# Mutations in an antibody Fv modelled against an Arcobacteraceae c-type cytochrome

The starting design was an antibody Fv seated across helices and loops of a c-type cytochrome from Arcobacteraceae. All structures and binding outcomes described here were computed, and none was measured experimentally.

Target sequence: MAVSDATESASAKVAAAAPSINAQALFGACAGCHGQNGEKPALGKSQVIQGWDKAKVIEALNGYKDGSYGGVMKGVMKGQVATKSDAEIDALAEFISNL

Starting design: VH: QVQLQQSGAELVKPGASVKLSCKASGYTSPIALYYWVKQRPGQGLEWIGEIISVIDLKNFNEKFKSKATLTVDKSSSTAYMQLSSLTSEDSAVYYCTRASADTYWGQGTLVTVSA VL: DIQMTQSPASLSVSVGETVTITCRASENIDNHLAWYQQKQGKSPQLLVYAASRLADGVPSRFSGSGSGTQYSLKINSLQSEDFGSYYCQHGGEEHTTFGGGTKLEIK

Folding the sequences together gives this model.
Amino acid sequence: MAVSDATESASAKVAAAAPSINAQALFGACAGCHGQNGEKPALGKSQVIQGWDKAKVIEALNGYKDGSYGGVMKGVMKGQVATKSDAEIDALAEFISNL
Amino acid sequence: QVQLQQSGAELVKPGASVKLSCKASGYTSPIALYYWVKQRPGQGLEWIGEIISVIDLKNFNEKFKSKATLTVDKSSSTAYMQLSSLTSEDSAVYYCTRASADTYWGQGTLVTVSA
Amino acid sequence: DIQMTQSPASLSVSVGETVTITCRASENIDNHLAWYQQKQGKSPQLLVYAASRLADGVPSRFSGSGSGTQYSLKINSLQSEDFGSYYCQHGGEEHTTFGGGTKLEIK
Repeated sequence: MAVSDATESASAKVAAAAPSINAQALFGACAGCHGQNGEKPALGKSQVIQGWDKAKVIEALNGYKDGSYGGVMKGVMKGQVATKSDAEIDALAEFISNL
Repeated sequence: QVQLQQSGAELVKPGASVKLSCKASGYTSPIALYYWVKQRPGQGLEWIGEIISVIDLKNFNEKFKSKATLTVDKSSSTAYMQLSSLTSEDSAVYYCTRASADTYWGQGTLVTVSA
Repeated sequence: DIQMTQSPASLSVSVGETVTITCRASENIDNHLAWYQQKQGKSPQLLVYAASRLADGVPSRFSGSGSGTQYSLKINSLQSEDFGSYYCQHGGEEHTTFGGGTKLEIK
């Protein structure tokens, strides 16, 4: 079985360039308030999210999206996540959980 | 990189009002909380209130609720605090802060209320 | 509103000594506590946030600890530039409270 480096590389480059969700880019907007590694309390008020597991992040993001979660920060965070798809939320939560 | 430039010292008479400004520059996140702090000479820090302009949310220390009015002009990146019905108890340095990931402080504005 | 009781109000110590400043909240504040340093004539500067995380650029001789209602700032091997006032600060959802402050004087 020959390793098809040229074909595999070309196919991988084309596929990788087109369809993936870039969770790091999505987190870039979040980092302005949460810090580059989720280590900062957003607006001086949020919990630090560094160290949260994926399930906790998904629950929080979906709760902000539907308005069932959050205190005084609810309006700010709903504005940040309202247009995110389930796939984007999943990718973002996976990224955040590894910070 | 973030800088907050506050307006110059004020010398005012009792009963007057003043409007203090706080111009922000060098920030990357447009989402921020501004809050204001009072410090009388030789005394500690006292929180006045805060504003999150993106959602038009304001919270005040009850002591200052009828004293201070907070606004933000987004086009000029400037936060304002108006202090009304000034008395000698309002003589202090007033600090502006801006919080997003980090919290930055302005240089302070001295207000002196003198008859 | 949450009350923050800070002690001591003032402290006179020598360079090289270890200092501990405490702050007690009237109720659980869940590590929503910061420590600030203010030098004479200057704006306050953040030292510690989230009870125990050092702000960027703060020397490692500073450390924060505590939980619930009891919090401390510790300065190991005090330096001459550490002279000034120190404040704890609780940032609540609808209210922010500063402690009364600690004036740290170098002998």

Numbering is sequential along each chain. Binder residues are labelled heavy or light, and unlabelled residues belong to the target.

CDR-H3 made backbone hydrogen bonds with target G32 and L43, while CDR-H2 lay against V72, G75 and V76. Heavy E50 formed a salt bridge with target K45, and heavy D102 and light D56 paired with target K40. Each trial was compared with the parent sequence, the best design up to that point.

## Trial 1: heavy S29F/Y34W and light G91S

After these mutations, predicted affinity was higher, and all were carried forward. Heavy F29 in CDR-H1 covered target C33 as well as G32, plausibly burying more surface than serine. Heavy W34 made no steady contact and light S91 only grazed the target, but the individual contributions were not separated.

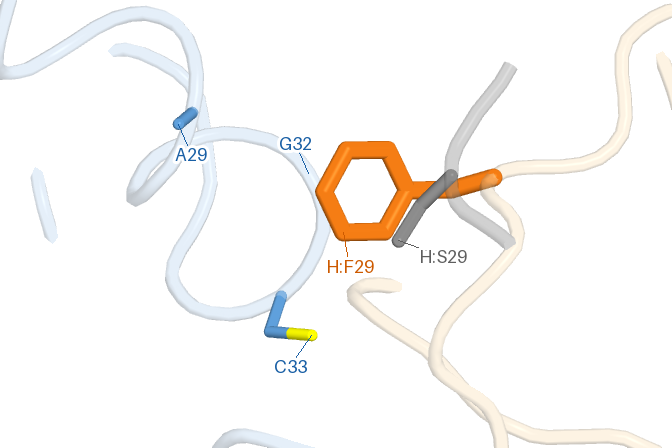
Heavy S29F, with the old side chain gray, the new one orange and target A29, G32 and C33 blue. These views use one predicted model apiece and draw its polar contacts as dashes; a bond that most other predictions lack is treated as absent in the text.

## Trial 2: heavy A32S/I52Q/S100H

Predicted binding was greatly weakened relative to the parent sequence. No reliable pose emerged. All three original residues had lain near target L43, so larger or more polar replacements may have disturbed the fit around that leucine.

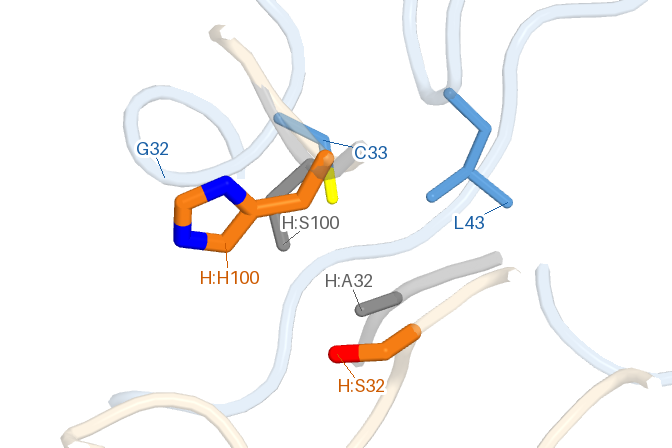
Heavy S100H/A32S with target G32, C33 and L43.

## Trial 3: heavy F29Y/I55W/A101R

Modelled binding was far worse than that of the parent sequence, and the binder could not be placed with confidence. Heavy A101 had fitted against target C33 and K40, and heavy I55 against target V76. Crowding at either site was a possible cause.

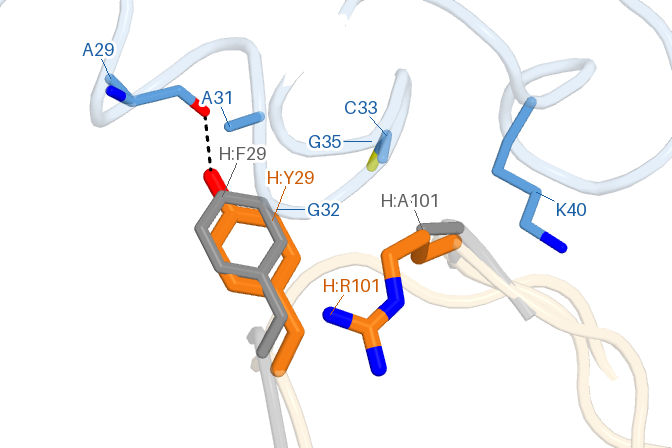
Heavy A101R/F29Y near target G32, C33 and K40.

## Trial 4: heavy F29S/A101I and light Y49L

These mutations sent predicted binding sharply downward. Heavy S29 lost the ring's packing, and light L49 kept target P41 but lost K40 and the hydrogen bond to the E39 backbone. Heavy I101 lacked alanine's backbone bond to target G32, suggesting that a branched side chain hindered close approach.

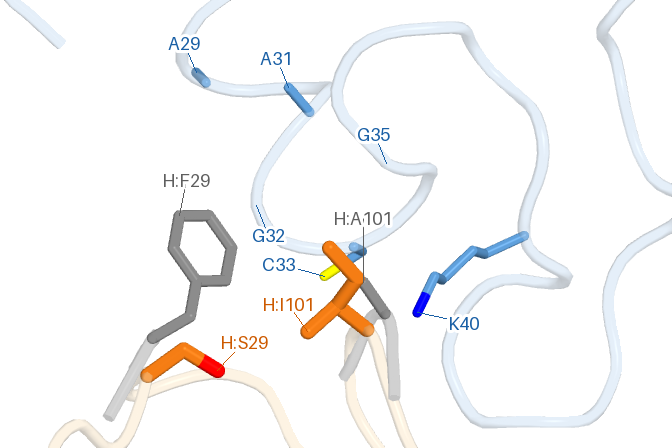
Heavy A101I/F29S beside target G32, C33, G35 and K40.

## Trial 5: heavy A99D and light Y49R/E93Y

With these mutations, computed affinity was lower. Light R49 gave up tyrosine's hydrogen bond to target E39 and placed a positive charge beside K40, a likely source of repulsion. Heavy D99 still touched target L43, and light Y93 added contact with target V72.

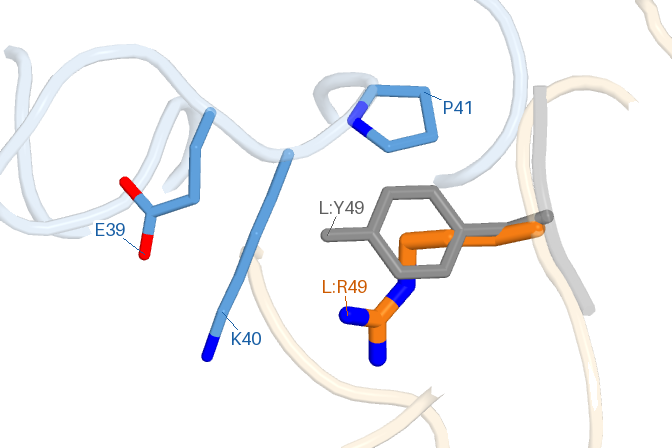
Light Y49R with target E39, K40 and P41.

## Trial 6: heavy I52V/S53P and light A55E

Predicted binding improved relative to the parent sequence, and the set was retained. Light E55 formed a new salt bridge with target K40. Heavy V52, L33 and L57 gained packing against target M73, although the last left V72. Charge pairing and burial of the methionine may both have helped, while heavy P53 made no steady contact.

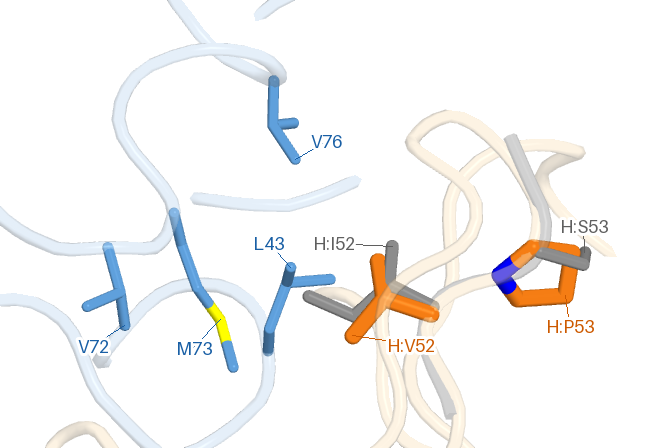
Heavy I52V/S53P near target L43, V72, M73 and V76.

## Trial 7: heavy I31W/A99F/S100Y

Binding was predicted to be much worse than that of the parent sequence, with no dependable pose. Heavy I31 had rested on target C33 and Q80, and heavy A99 and S100 had met target L43. This region probably lacked room for three added aromatic side chains.

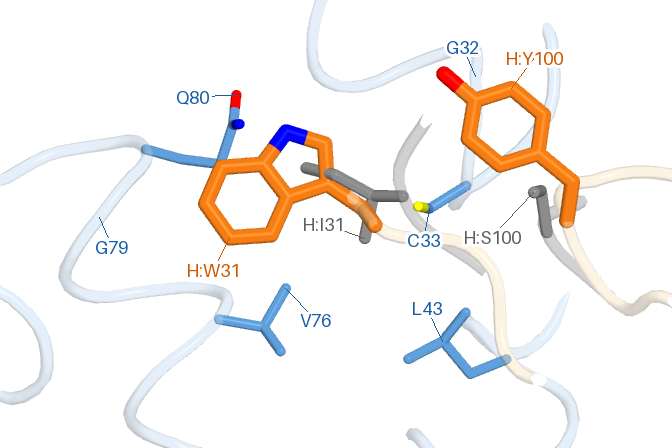
Heavy I31W/S100Y with target C33, L43 and Q80.

## Trial 8: heavy L57F and light R53Y/G92A

Predicted binding moved in neither direction appreciably, and the parent sequence stayed. Heavy F57 reached target V72 as well as M73, whereas light Y53 lost arginine's hydrogen bond to target Q50. Light A92 preserved its backbone bond to target K45. Gains and losses may have cancelled.

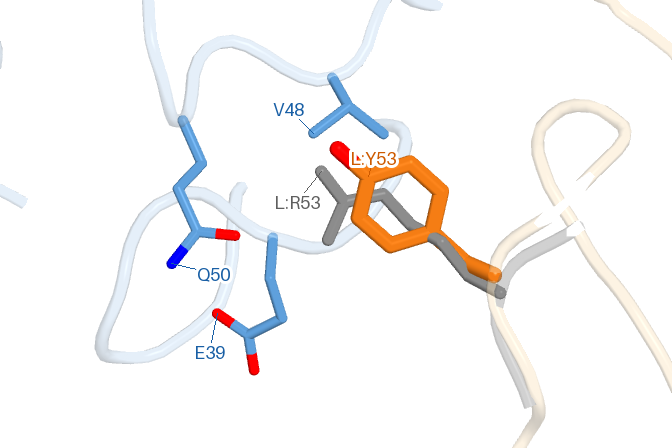
Light R53Y beside target E39, V48 and Q50.

## Trial 9: heavy F29E/V54I and light Y49R

After these mutations, expected affinity was lower. Heavy E29 touched only target G32, and heavy I54 remained peripheral. Light R49 held only target P41, and the bridge from light E55 to target K40 disappeared, again suggesting that arginine suited this lysine's surroundings poorly.

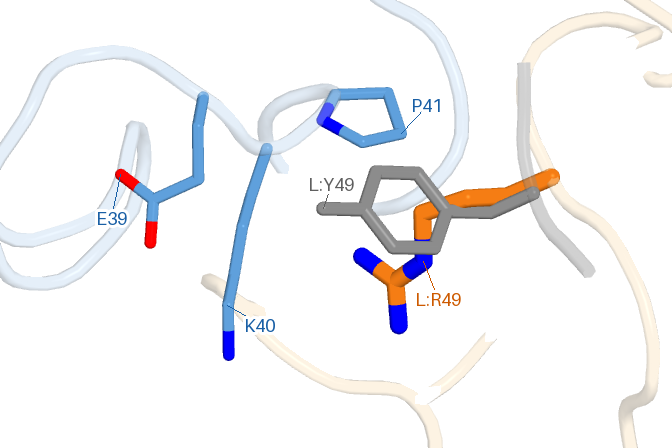
Light Y49R near target E39, K40 and P41.

## Trial 10: heavy I31E/L33N/A99D

Computed binding was severely weakened relative to the parent sequence, and the pose was uncertain. The original nonpolar side chains had covered a patch including target C33, L43 and M73. Burying charged or polar groups there would probably sacrifice hydration with little in return.

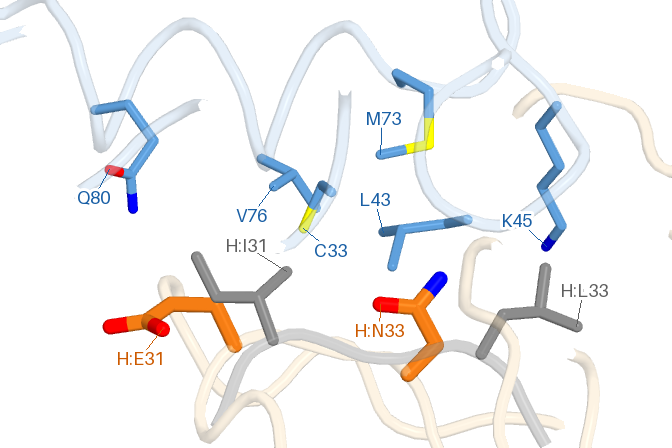
Heavy L33N/I31E with target C33, L43, K45 and M73.

## Trial 11: heavy F29S/W34Y/S100R

Modelled binding was about on par with that of the parent sequence, which was kept. Heavy S29 lost the ring's contacts, and heavy Y34 stayed off the interface. Heavy R100 kept the backbone bond to target L43, packed against G32 and C33 and hydrogen-bonded to the G32 backbone, perhaps compensating for the missing phenylalanine.

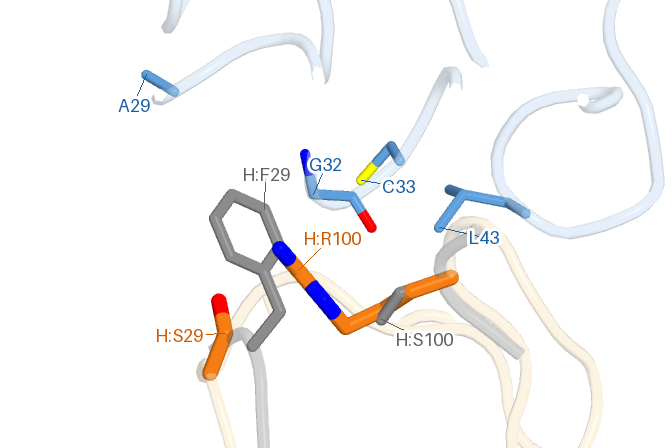
Heavy S100R/F29S beside target A29, G32, C33 and L43.

## Trial 12: heavy T103I and light H32S/G92T

This set moved predicted binding upward and was carried forward. Light T92 kept the backbone bond to target K45, light S91 now packed against that lysine, and heavy L57 regained target V72. However, light S32 lost histidine's hold on target K45 and Q47, light Y49 lost its hydrogen bond, and heavy I103 made no steady contact. The contacts explained the gain only partly.

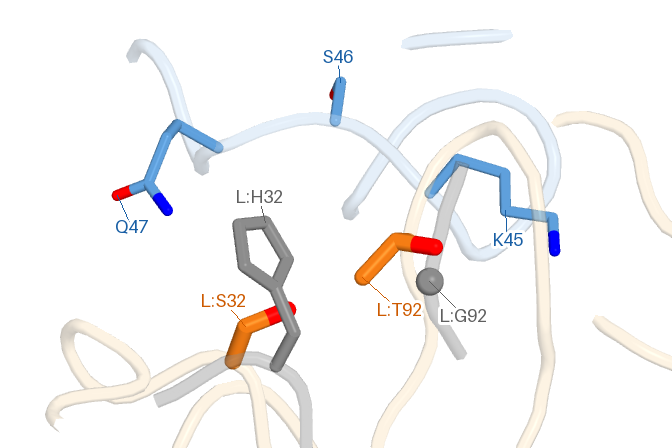
Light H32S/G92T with target K45, S46 and Q47.

## Trial 13: heavy L57F and light R53Y/S91Q

Following these mutations, predicted affinity was lower. Light Y53 again lacked the bond to target Q50, and this time heavy F57 reached nothing new. Light Q91 only brushed target K45, which also lost its hydrogen bond from light T96, suggesting that glutamine fitted less well than serine.

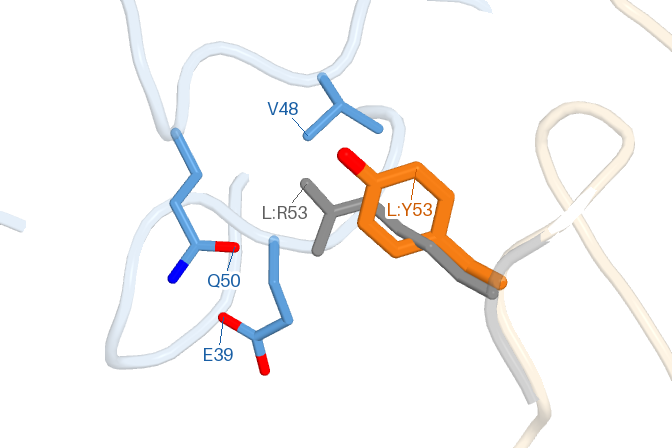
Light R53Y with target E39, V48 and Q50.

## Trial 14: heavy T28L and light T92G/T96S

Modelled binding weakened relative to the parent sequence. Light G92 kept its backbone bond to target K45, but light S96 lost its hydrogen bond and light S91 its packing there. Heavy L28 remained outside the interface, so a looser CDR-L3 was a plausible explanation.

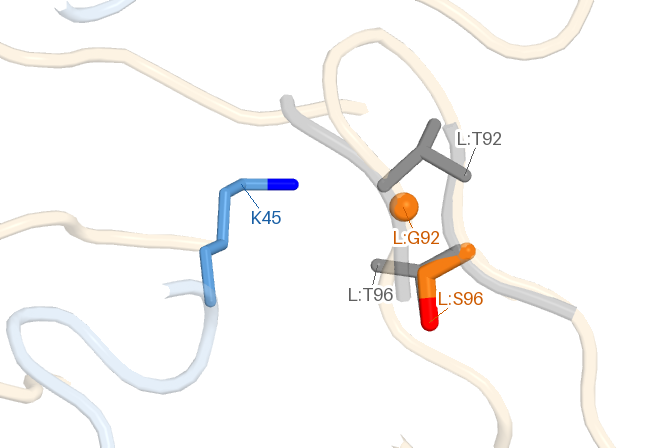
Light T92G/T96S beside target K45.

## Trial 15: heavy F29Y/E50Q and light E94M

Predicted binding was far poorer than that of the parent sequence. Heavy Y29 added a hydrogen bond to the target A29 backbone, and light M94 still touched target V72. Heavy Q50 reduced the salt bridge with target K45 to a hydrogen bond, the likeliest cause, although it was not tested alone.

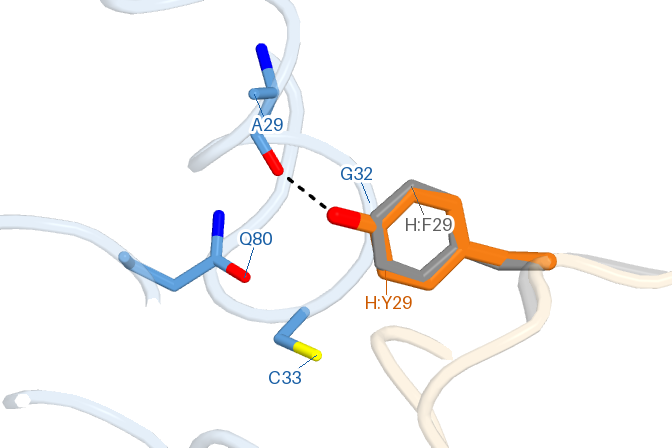
Heavy F29Y near target A29, G32, C33 and Q80.

## Trial 16: heavy P53S and light A51G/T92G

These mutations shifted computed binding downward. Their own contacts were unchanged, but target M73 lost contacts from heavy L33 and light E93, and light S91 traded packing against target K45 for a hydrogen bond. Removing proline and adding glycines may have loosened the loops.

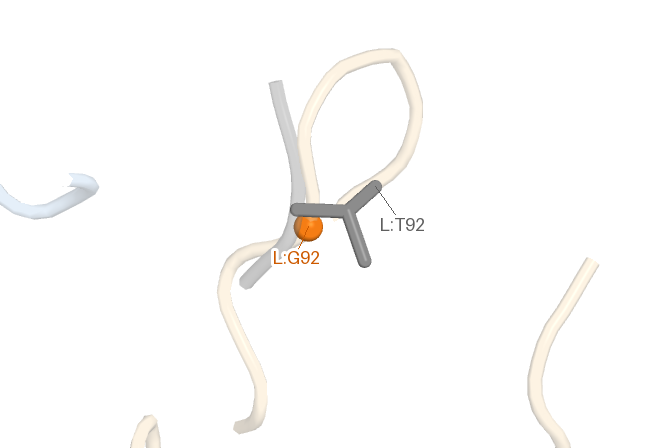
Light T92G, with no target residue near enough to be drawn.

## The final design and what the predictions favored

The best design came from trial 12 and was predicted to bind far better than the start, with a confidently modelled interface. It carried heavy S29F/Y34W/I52V/S53P/T103I and light H32S/A55E/G91S/G92T.

Final design: VH: QVQLQQSGAELVKPGASVKLSCKASGYTFPIALWYWVKQRPGQGLEWIGEIVPVIDLKNFNEKFKSKATLTVDKSSSTAYMQLSSLTSEDSAVYYCTRASADIYWGQGTLVTVSA VL: DIQMTQSPASLSVSVGETVTITCRASENIDNSLAWYQQKQGKSPQLLVYAASRLEDGVPSRFSGSGSGTQYSLKINSLQSEDFGSYYCQHSTEEHTTFGGGTKLEIK

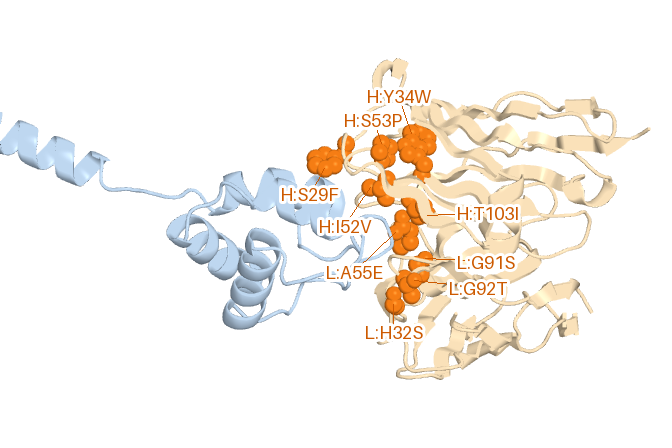
The final complex, with the target pale blue, the binder pale orange and side chains differing from the start as orange spheres.

Because mutations came in groups, preferences at single positions remain inferences. The predictions favored acidic partners for the target's lysines: heavy E50 for target K45, and heavy D102 and light E55 for target K40. Small hydroxyl-bearing residues, light S91, T92 and T96, also surrounded target K45. Light Y49 laid a ring against target K40 and P41, and light R53 hydrogen-bonded to target Q50.

Nonpolar side chains were favored over target C33, L43 and M73, supplied by heavy F29, I31, L33, V52, I55, L57 and A99. Small heavy A101 suited the close backbone pairing of CDR-H3, although arginine was tolerated at heavy position 100 in one combination.

The predictions disfavored sets that neutralized heavy E50, placed arginine at light position 49, introduced glycines into the light loops, or put several polar or bulky aromatic groups against target C33 and L43.